User: A histidine on a loop of my target, large ribosomal subunit protein uL22 from Treponema pallidum, meets both interface helices of a 64-residue minibinder.

The target is: MTERVTYRAKTKFLVASPTKVRPVANVVKCKPYVRAMALLGHLPHKGARLISKVMKSAASNAIDRDKRLDEERLFVRDIQIDEGPRLKRLWCRGRGRGDVQLKRMCHITVVVEESVRTKDGSKG

The starting binder is: SDEEIKENIEAIIWLLNQIIEAIENYKKSGGKISLEEFIDKVSRYLKVIKQIIKIIKKLIEEQQ

Modelled complex:
């Protein structure tokens, strides 16, 4: 039974493929926030930068709601990648060729919570 | 938890596949990808893997 308060941020209509972003999200979820942000900084994927921005928003929301929190007390519980609509872009080169680029979009939701520390008397 | 350890292992597997893909892309590039760009990319993946291994070690210790 879990009664922890969660904080979240969601950004919609990002121009990125959900299938390419989802593995990046899986690398960093279920980790302390500071650790997750460091890992995202090492990944060269576009999805890592997008996820990083949403993670910062979720952390800001958490700290705004509970001023006792800071980034070192946050844990990334989940990152949800939802498929968005497809974006059509016409490439106008010489007209009449019908060069249509279909861009996949996604929505990123980051869920963070306060990090739970197990008390260990030997550590003080 | 066991589930957290499992997810971290799956992340390592995915990162290893990214390294393999980077190797294949470098070989296919015909020189368009410089050696420096290739080494930097692989090094970044290895840094992430190293950090994930540290996380897995901590999780295993906490279960003992």
């Amino acid at each position: 039974m879990t009664e922890r308060v969660t904080y979240r941020a969601k950004t919609k209509f990002l121009v990125a493929s959900p299938t390419k972003v989802r593995p990046v999200a899986n690398v960093v979820k279920c980790k302390p926030y500071v650790r997750a942000m460091a890992l995202l900084g090492h990944l060269p994927h576009k999805g890592a930068r997008l996820i990083s921005k949403v993670m910062k928003s979720a952390a800001s929301n958490a700290i705004d709601r509970d001023k006792r929190l800071d980034e070192e007390r946050l844990f990334v519980r989940d990152i949800q990648i939802d498929e968005g609509p497809r974006l059509k872009r016409l490439w106008c080169r010489g007209r009449g060729r019908g060069d249509v680029q279909l861009k996949r979009m996604c929505h990123i939701t980051v869920v963070v919570e306060e990090s739970v520390r197990t008390k260990d008397g030997s550590k003080g | 938890s066991d589930e957290e350890i499992k997810e971290n292992i799956e992340a390592i597997i995915w990162l290893l596949n990214q390294i393999i893909e980077a190797i294949e892309n470098y070989k296919k590039s015909g020189g368009k990808i410089s050696l420096e760009e290739f080494i930097d990319k692989v090094s970044r993946y290895l840094k992430v893997i190293k950090q994930i291994i540290k996380i897995i070690k901590k999780l295993i210790e906490e279960q003992q």

How do its variants compare?

Model: Each step tests a mutation against the running best, initially the starting binder. Every structure and effect here is predicted, and none is measured.

User: Say what Trp14→Tyr does to the interaction with the target.

Model: It is predicted to loosen it greatly. Trp14, on binder helix 1, lies against the target's Pro23, Val24, Val27 and His45. With tyrosine, no reliable binding arrangement emerges, perhaps because a single ring cannot span this largely nonpolar patch.

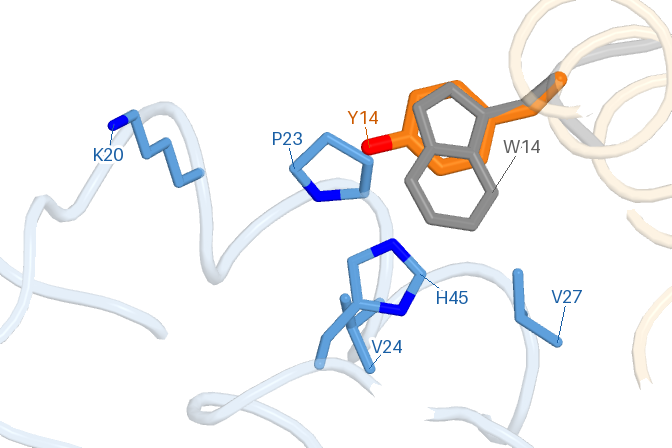
Trp14→Tyr overlaid on the earlier pose near target Pro23, Val24, Val27 and His45, with the old side chain gray, the new one orange and target residues blue. Throughout, dashed lines are the polar contacts of just the one model drawn; a bond that most other predictions lack is treated as absent in the text.

User: Is the Tyr45→Trp variant predicted to bind more strongly?

Model: No, it is predicted to bind far more weakly. Tyr45, on binder helix 2, rests on the target's loop at Leu43, Pro44 and His45. The variant cannot be placed with confidence, which suggests the larger ring fits that loop poorly.

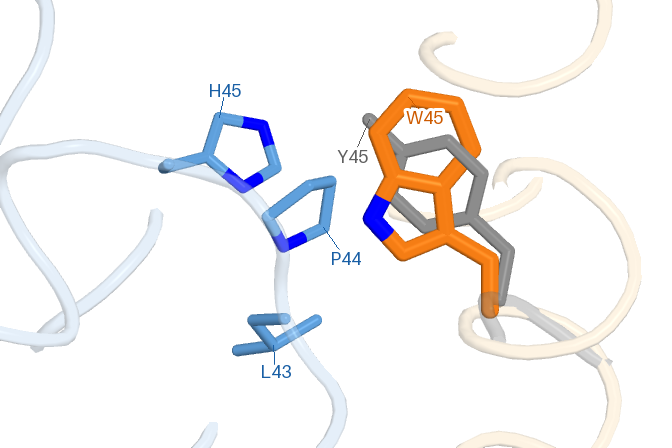
Tyr45→Trp overlaid on the earlier pose beside target Leu43, Pro44 and His45.

User: Is the Glu7→Gln variant a weaker or stronger partner?

Model: Much stronger, by prediction, and it becomes the running best. Glu7 on helix 1 only grazes the target's Lys29 and Cys30, whereas glutamine settles against Lys29. Removing a negative charge beside a lysine is not an obvious gain, but an amide can donate hydrogen bonds, which may suit this loop better.

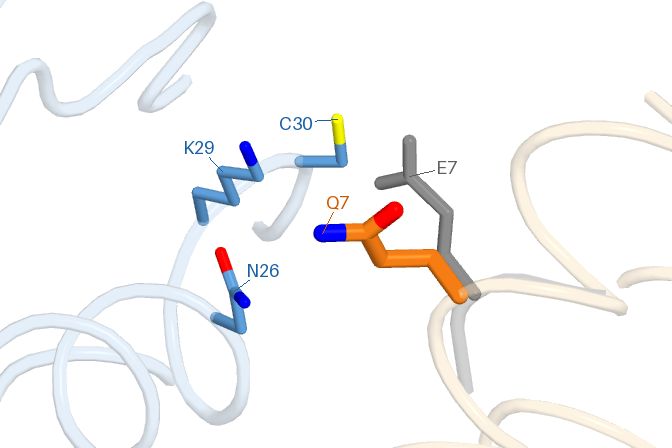
Glu7→Gln near target Asn26, Lys29 and Cys30.

User: What does Gln7→Tyr do to the interaction?

Model: It loosens the modelled interaction, so Gln7 stays. Both side chains lean on the target's Lys29, so the contacts do not explain the difference.

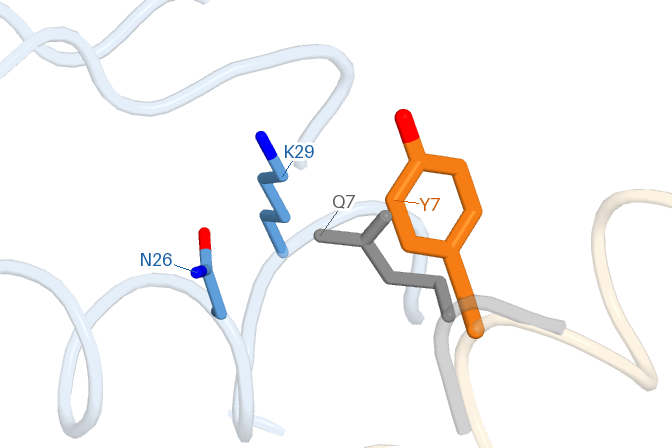
Gln7→Tyr beside target Asn26 and Lys29.

User: Is Ala11→Leu expected to strengthen binding?

Model: No, expected binding is far weaker. Ala11 on helix 1 sits against the target's Val27, and the leucine variant has no dependable pose. There may be room for little more than a methyl group.

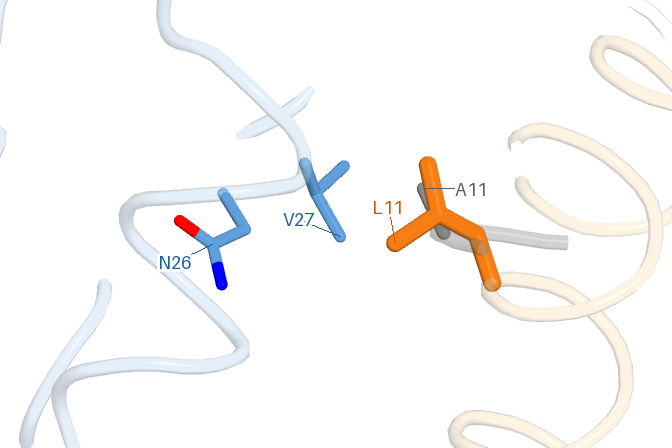
Ala11→Leu near target Asn26 and Val27.

User: Does Gln18→Ile make a weaker or stronger partner?

Model: A much weaker one, as computed. Gln18 on helix 1 hydrogen-bonds to the target's His45. Isoleucine's side chain cannot make that bond, which may be why the binder's placement becomes uncertain.

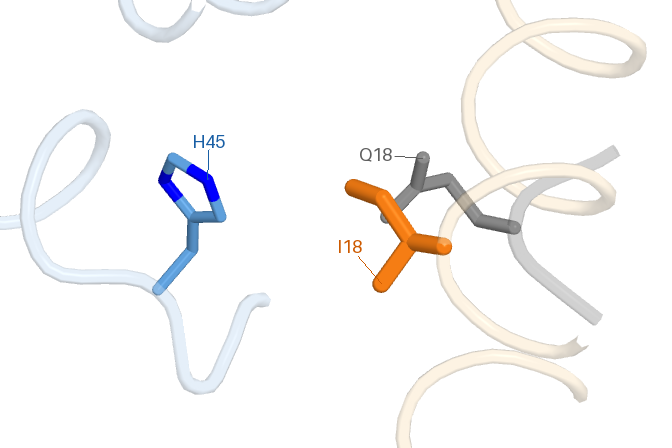
Gln18→Ile beside target His45.

User: Say what Ala11→Ile does to the interaction.

Model: It sharply loosens the predicted interaction. Alanine's contact with the target's Val27 gives way to a complex with no trustworthy arrangement. Isoleucine and leucine branch differently yet fare alike, pointing to size as the likely problem.

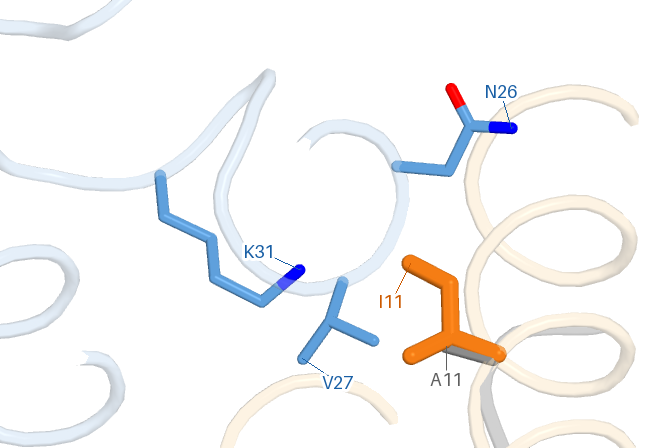
Ala11→Ile overlaid on the earlier pose near target Asn26, Val27 and Lys31.

User: Is the Tyr45→Ile variant predicted to bind more strongly?

Model: No, predicted binding falls steeply. In the running best, the binder's Tyr45 covers the target's Leu43, Pro44 and His45 and hydrogen-bonds to that histidine. Isoleucine, like tryptophan, yields no convincing pose, so the loop seems to favor tyrosine's particular pairing of ring and hydroxyl.

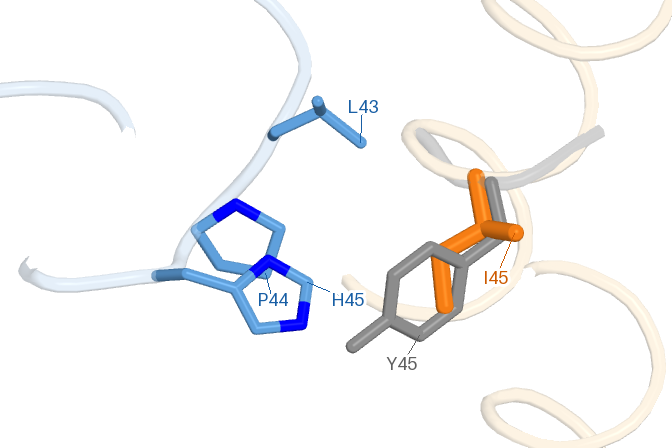
Tyr45→Ile overlaid on the earlier pose beside target Leu43, Pro44 and His45.

User: Is the Arg44→Gln variant a weaker or stronger partner?

Model: Far weaker, the prediction says. Arg44 on helix 2 lies against the target's His42, and with glutamine the binder finds no clear seat. Arginine's reach and flat guanidinium group may suit the histidine ring better than a shorter amide does.

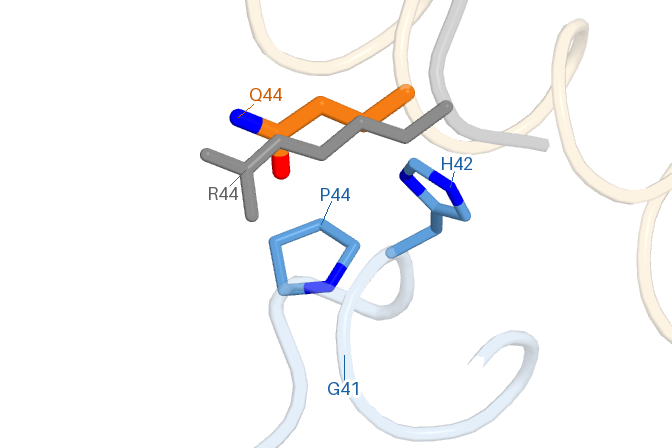
Arg44→Gln near target Gly41, His42 and Pro44.

User: What does Ile55→Asp do to the interaction?

Model: It tightens the predicted interaction. Ile55 on helix 2 puts a hydrocarbon against the target's positively charged Lys31 and Arg35. Aspartate forms salt bridges with both, and the binder's Gln51 gains a contact with Arg35. Matching the charge probably explains the gain, and Asp55 joins Gln7 in the running best.

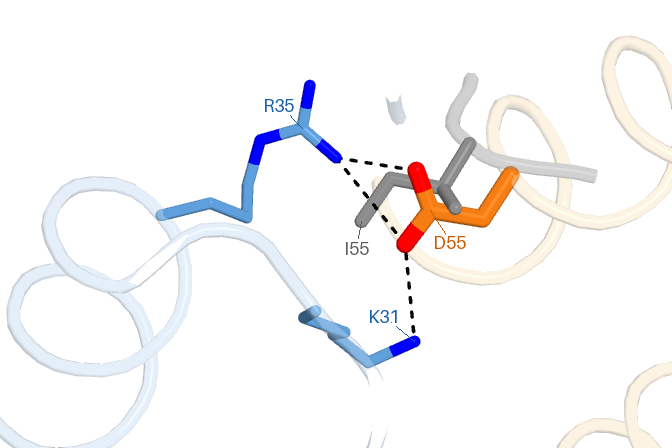
Ile55→Asp beside target Lys31 and Arg35.

User: Is Asn8→His expected to strengthen binding?

Model: No, it is expected to weaken it. Asn8 on helix 1 hydrogen-bonds to the target's Lys31, which histidine hardly contacts. The binder's neighboring Gln7 also loses a hydrogen bond to the backbone of target Lys29, so the cost may extend beyond the mutated position.

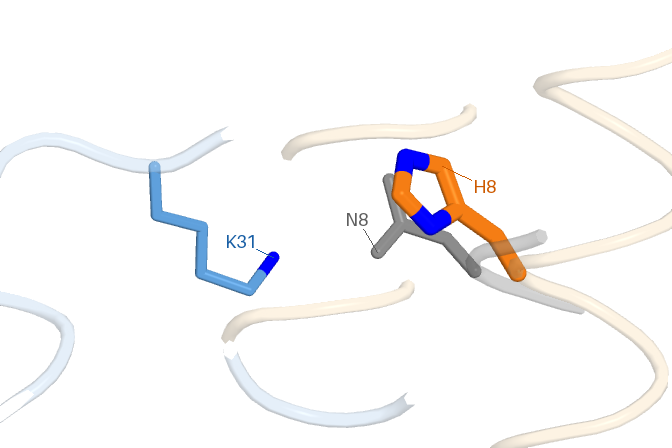
Asn8→His beside target Lys31.

User: Does Glu4→Leu make a weaker or stronger partner?

Model: Apparently neither, as predicted binding is about the same. Glu4, early in helix 1, just brushes the target's Cys30. Leucine packs against it, but the added contact brings no clear benefit, and Glu4 stays.

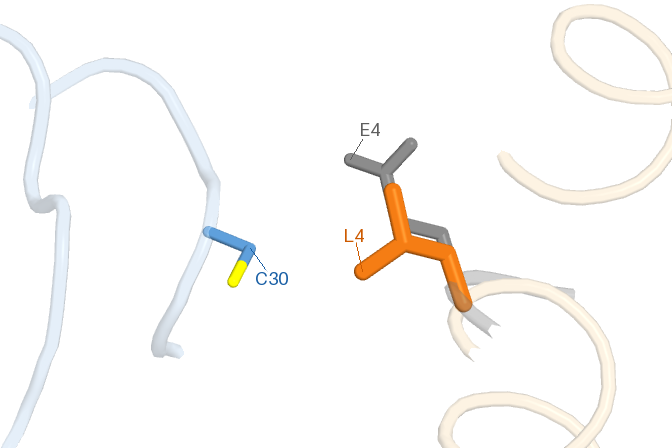
Glu4→Leu near target Cys30.

User: Say what Gln18→Tyr does to the interaction.

Model: It greatly loosens the computed interaction. Glutamine hydrogen-bonds to the target's His45, while the tyrosine variant has no well-defined placement. Tyrosine can form hydrogen bonds too, so together with the isoleucine result this suggests the position needs a polar group of suitable size and reach.

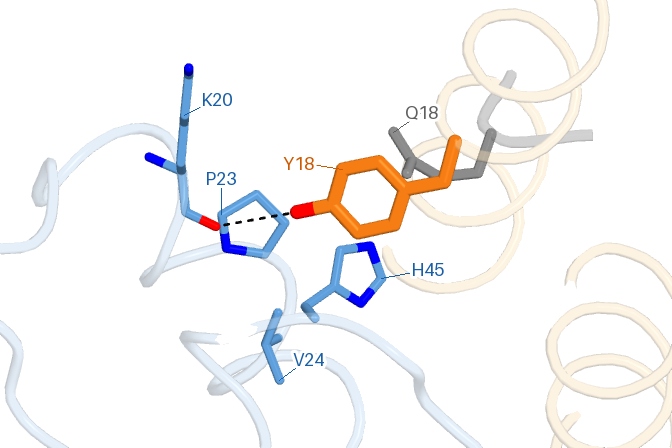
Gln18→Tyr near target Lys20, Pro23, Val24 and His45.

User: Is the Gln51→Met variant predicted to bind more strongly?

Model: Yes, it is predicted to bind more strongly. Gln51 on helix 2 touches the target's Arg35 and Leu39. Methionine keeps those contacts, extends to Ala38 and His42, and hydrogen-bonds through its backbone to Arg35. The binder's Lys47 also comes against His42. A flexible, nonpolar chain plausibly fits this face of the target helix better, and Met51 enters the running best.

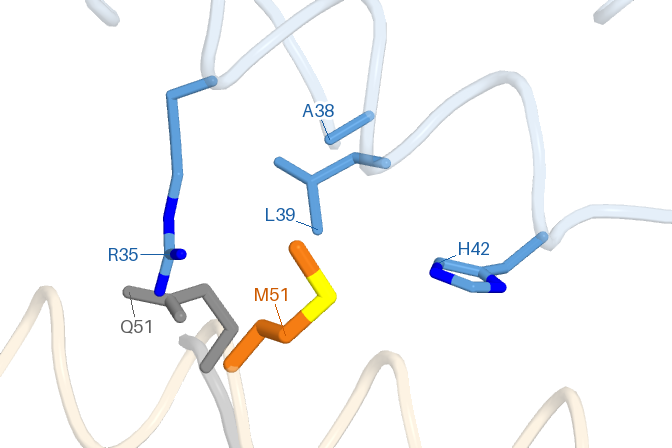
Gln51→Met beside target Arg35, Ala38, Leu39 and His42.

User: Is the Val48→Ile variant a weaker or stronger partner?

Model: Much weaker, as modelled. At this helix 2 position, both residues meet the target's His42 and Leu43, so the contacts leave the drop unexplained. The extra carbon may crowd an already close fit.

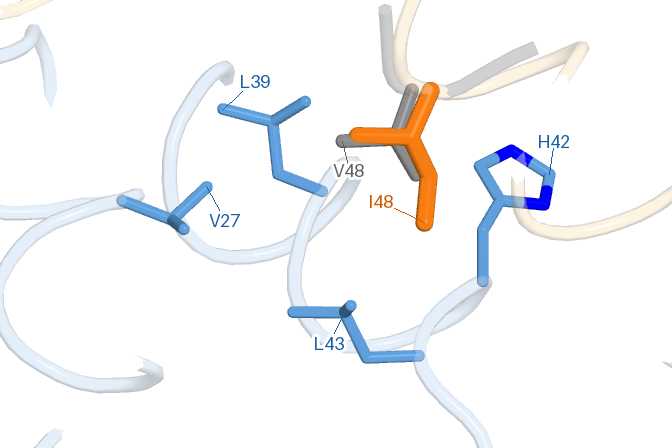
Val48→Ile near target Val27, Leu39, His42 and Leu43.

User: What does Glu4→Asp do to the interaction?

Model: Nothing notable; the predicted interaction holds, and Glu4 stays. Glutamate skims the target's Cys30, while the shorter aspartate makes no lasting contact. With leucine also comparable, this position seems to contribute little.

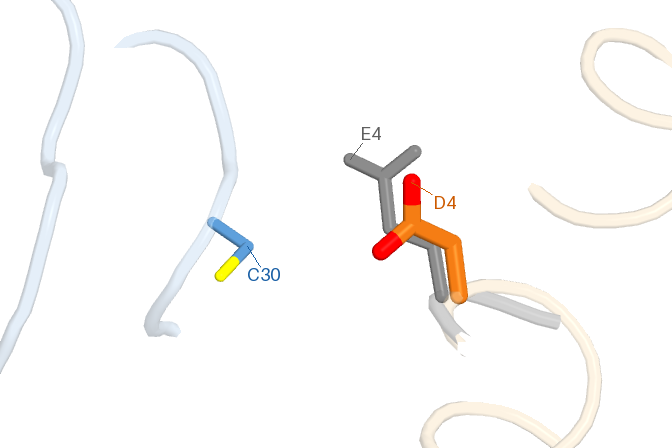
Glu4→Asp near target Cys30.

User: Which design ranks best overall?

Model: The Glu7→Gln/Gln51→Met/Ile55→Asp variant, which is predicted to bind far better than the start and has a confidently modelled interface.

Its sequence is: SDEEIKQNIEAIIWLLNQIIEAIENYKKSGGKISLEEFIDKVSRYLKVIKMIIKDIKKLIEEQQ

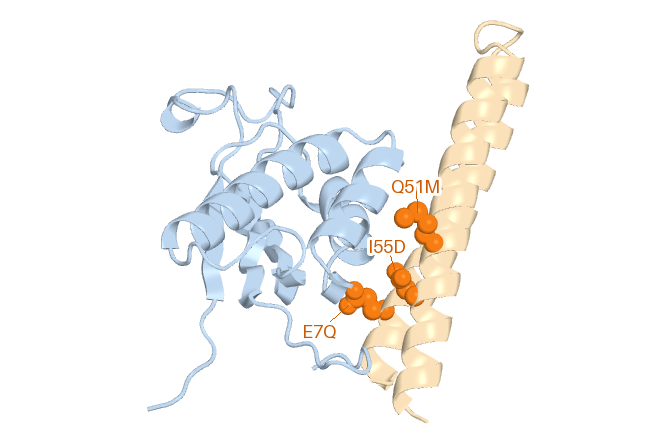
The whole final complex, with the target pale blue, the binder pale orange and the side chains of Gln7, Met51 and Asp55 as orange spheres.

User: What does this target want from a binder?

Model: On binder helix 1, the predictions favor a broad Trp14 over the target's Pro23, Val24, Val27 and His45, and a small Ala11 against Val27. Amides flank them: Gln7 bonds to the target backbone at Asn26 and Lys29, Asn8 to target Lys31, and Gln18 to target His45.

On helix 2, they favor Tyr45 on the target's loop from Leu43 to His45, with a long Arg44 and a compact Val48 against target His42. A flexible, nonpolar Met51 suits the target helix, and an acidic Asp55 complements target Lys31 and Arg35.

They argue against more bulk at binder positions 11 and 48, swapping the aromatics at 14 and 45, shortening Arg44, or trading the helix 1 amides for rings or hydrocarbons. Position 4 tolerates both replacements tried, a reminder that an added contact need not improve predicted binding.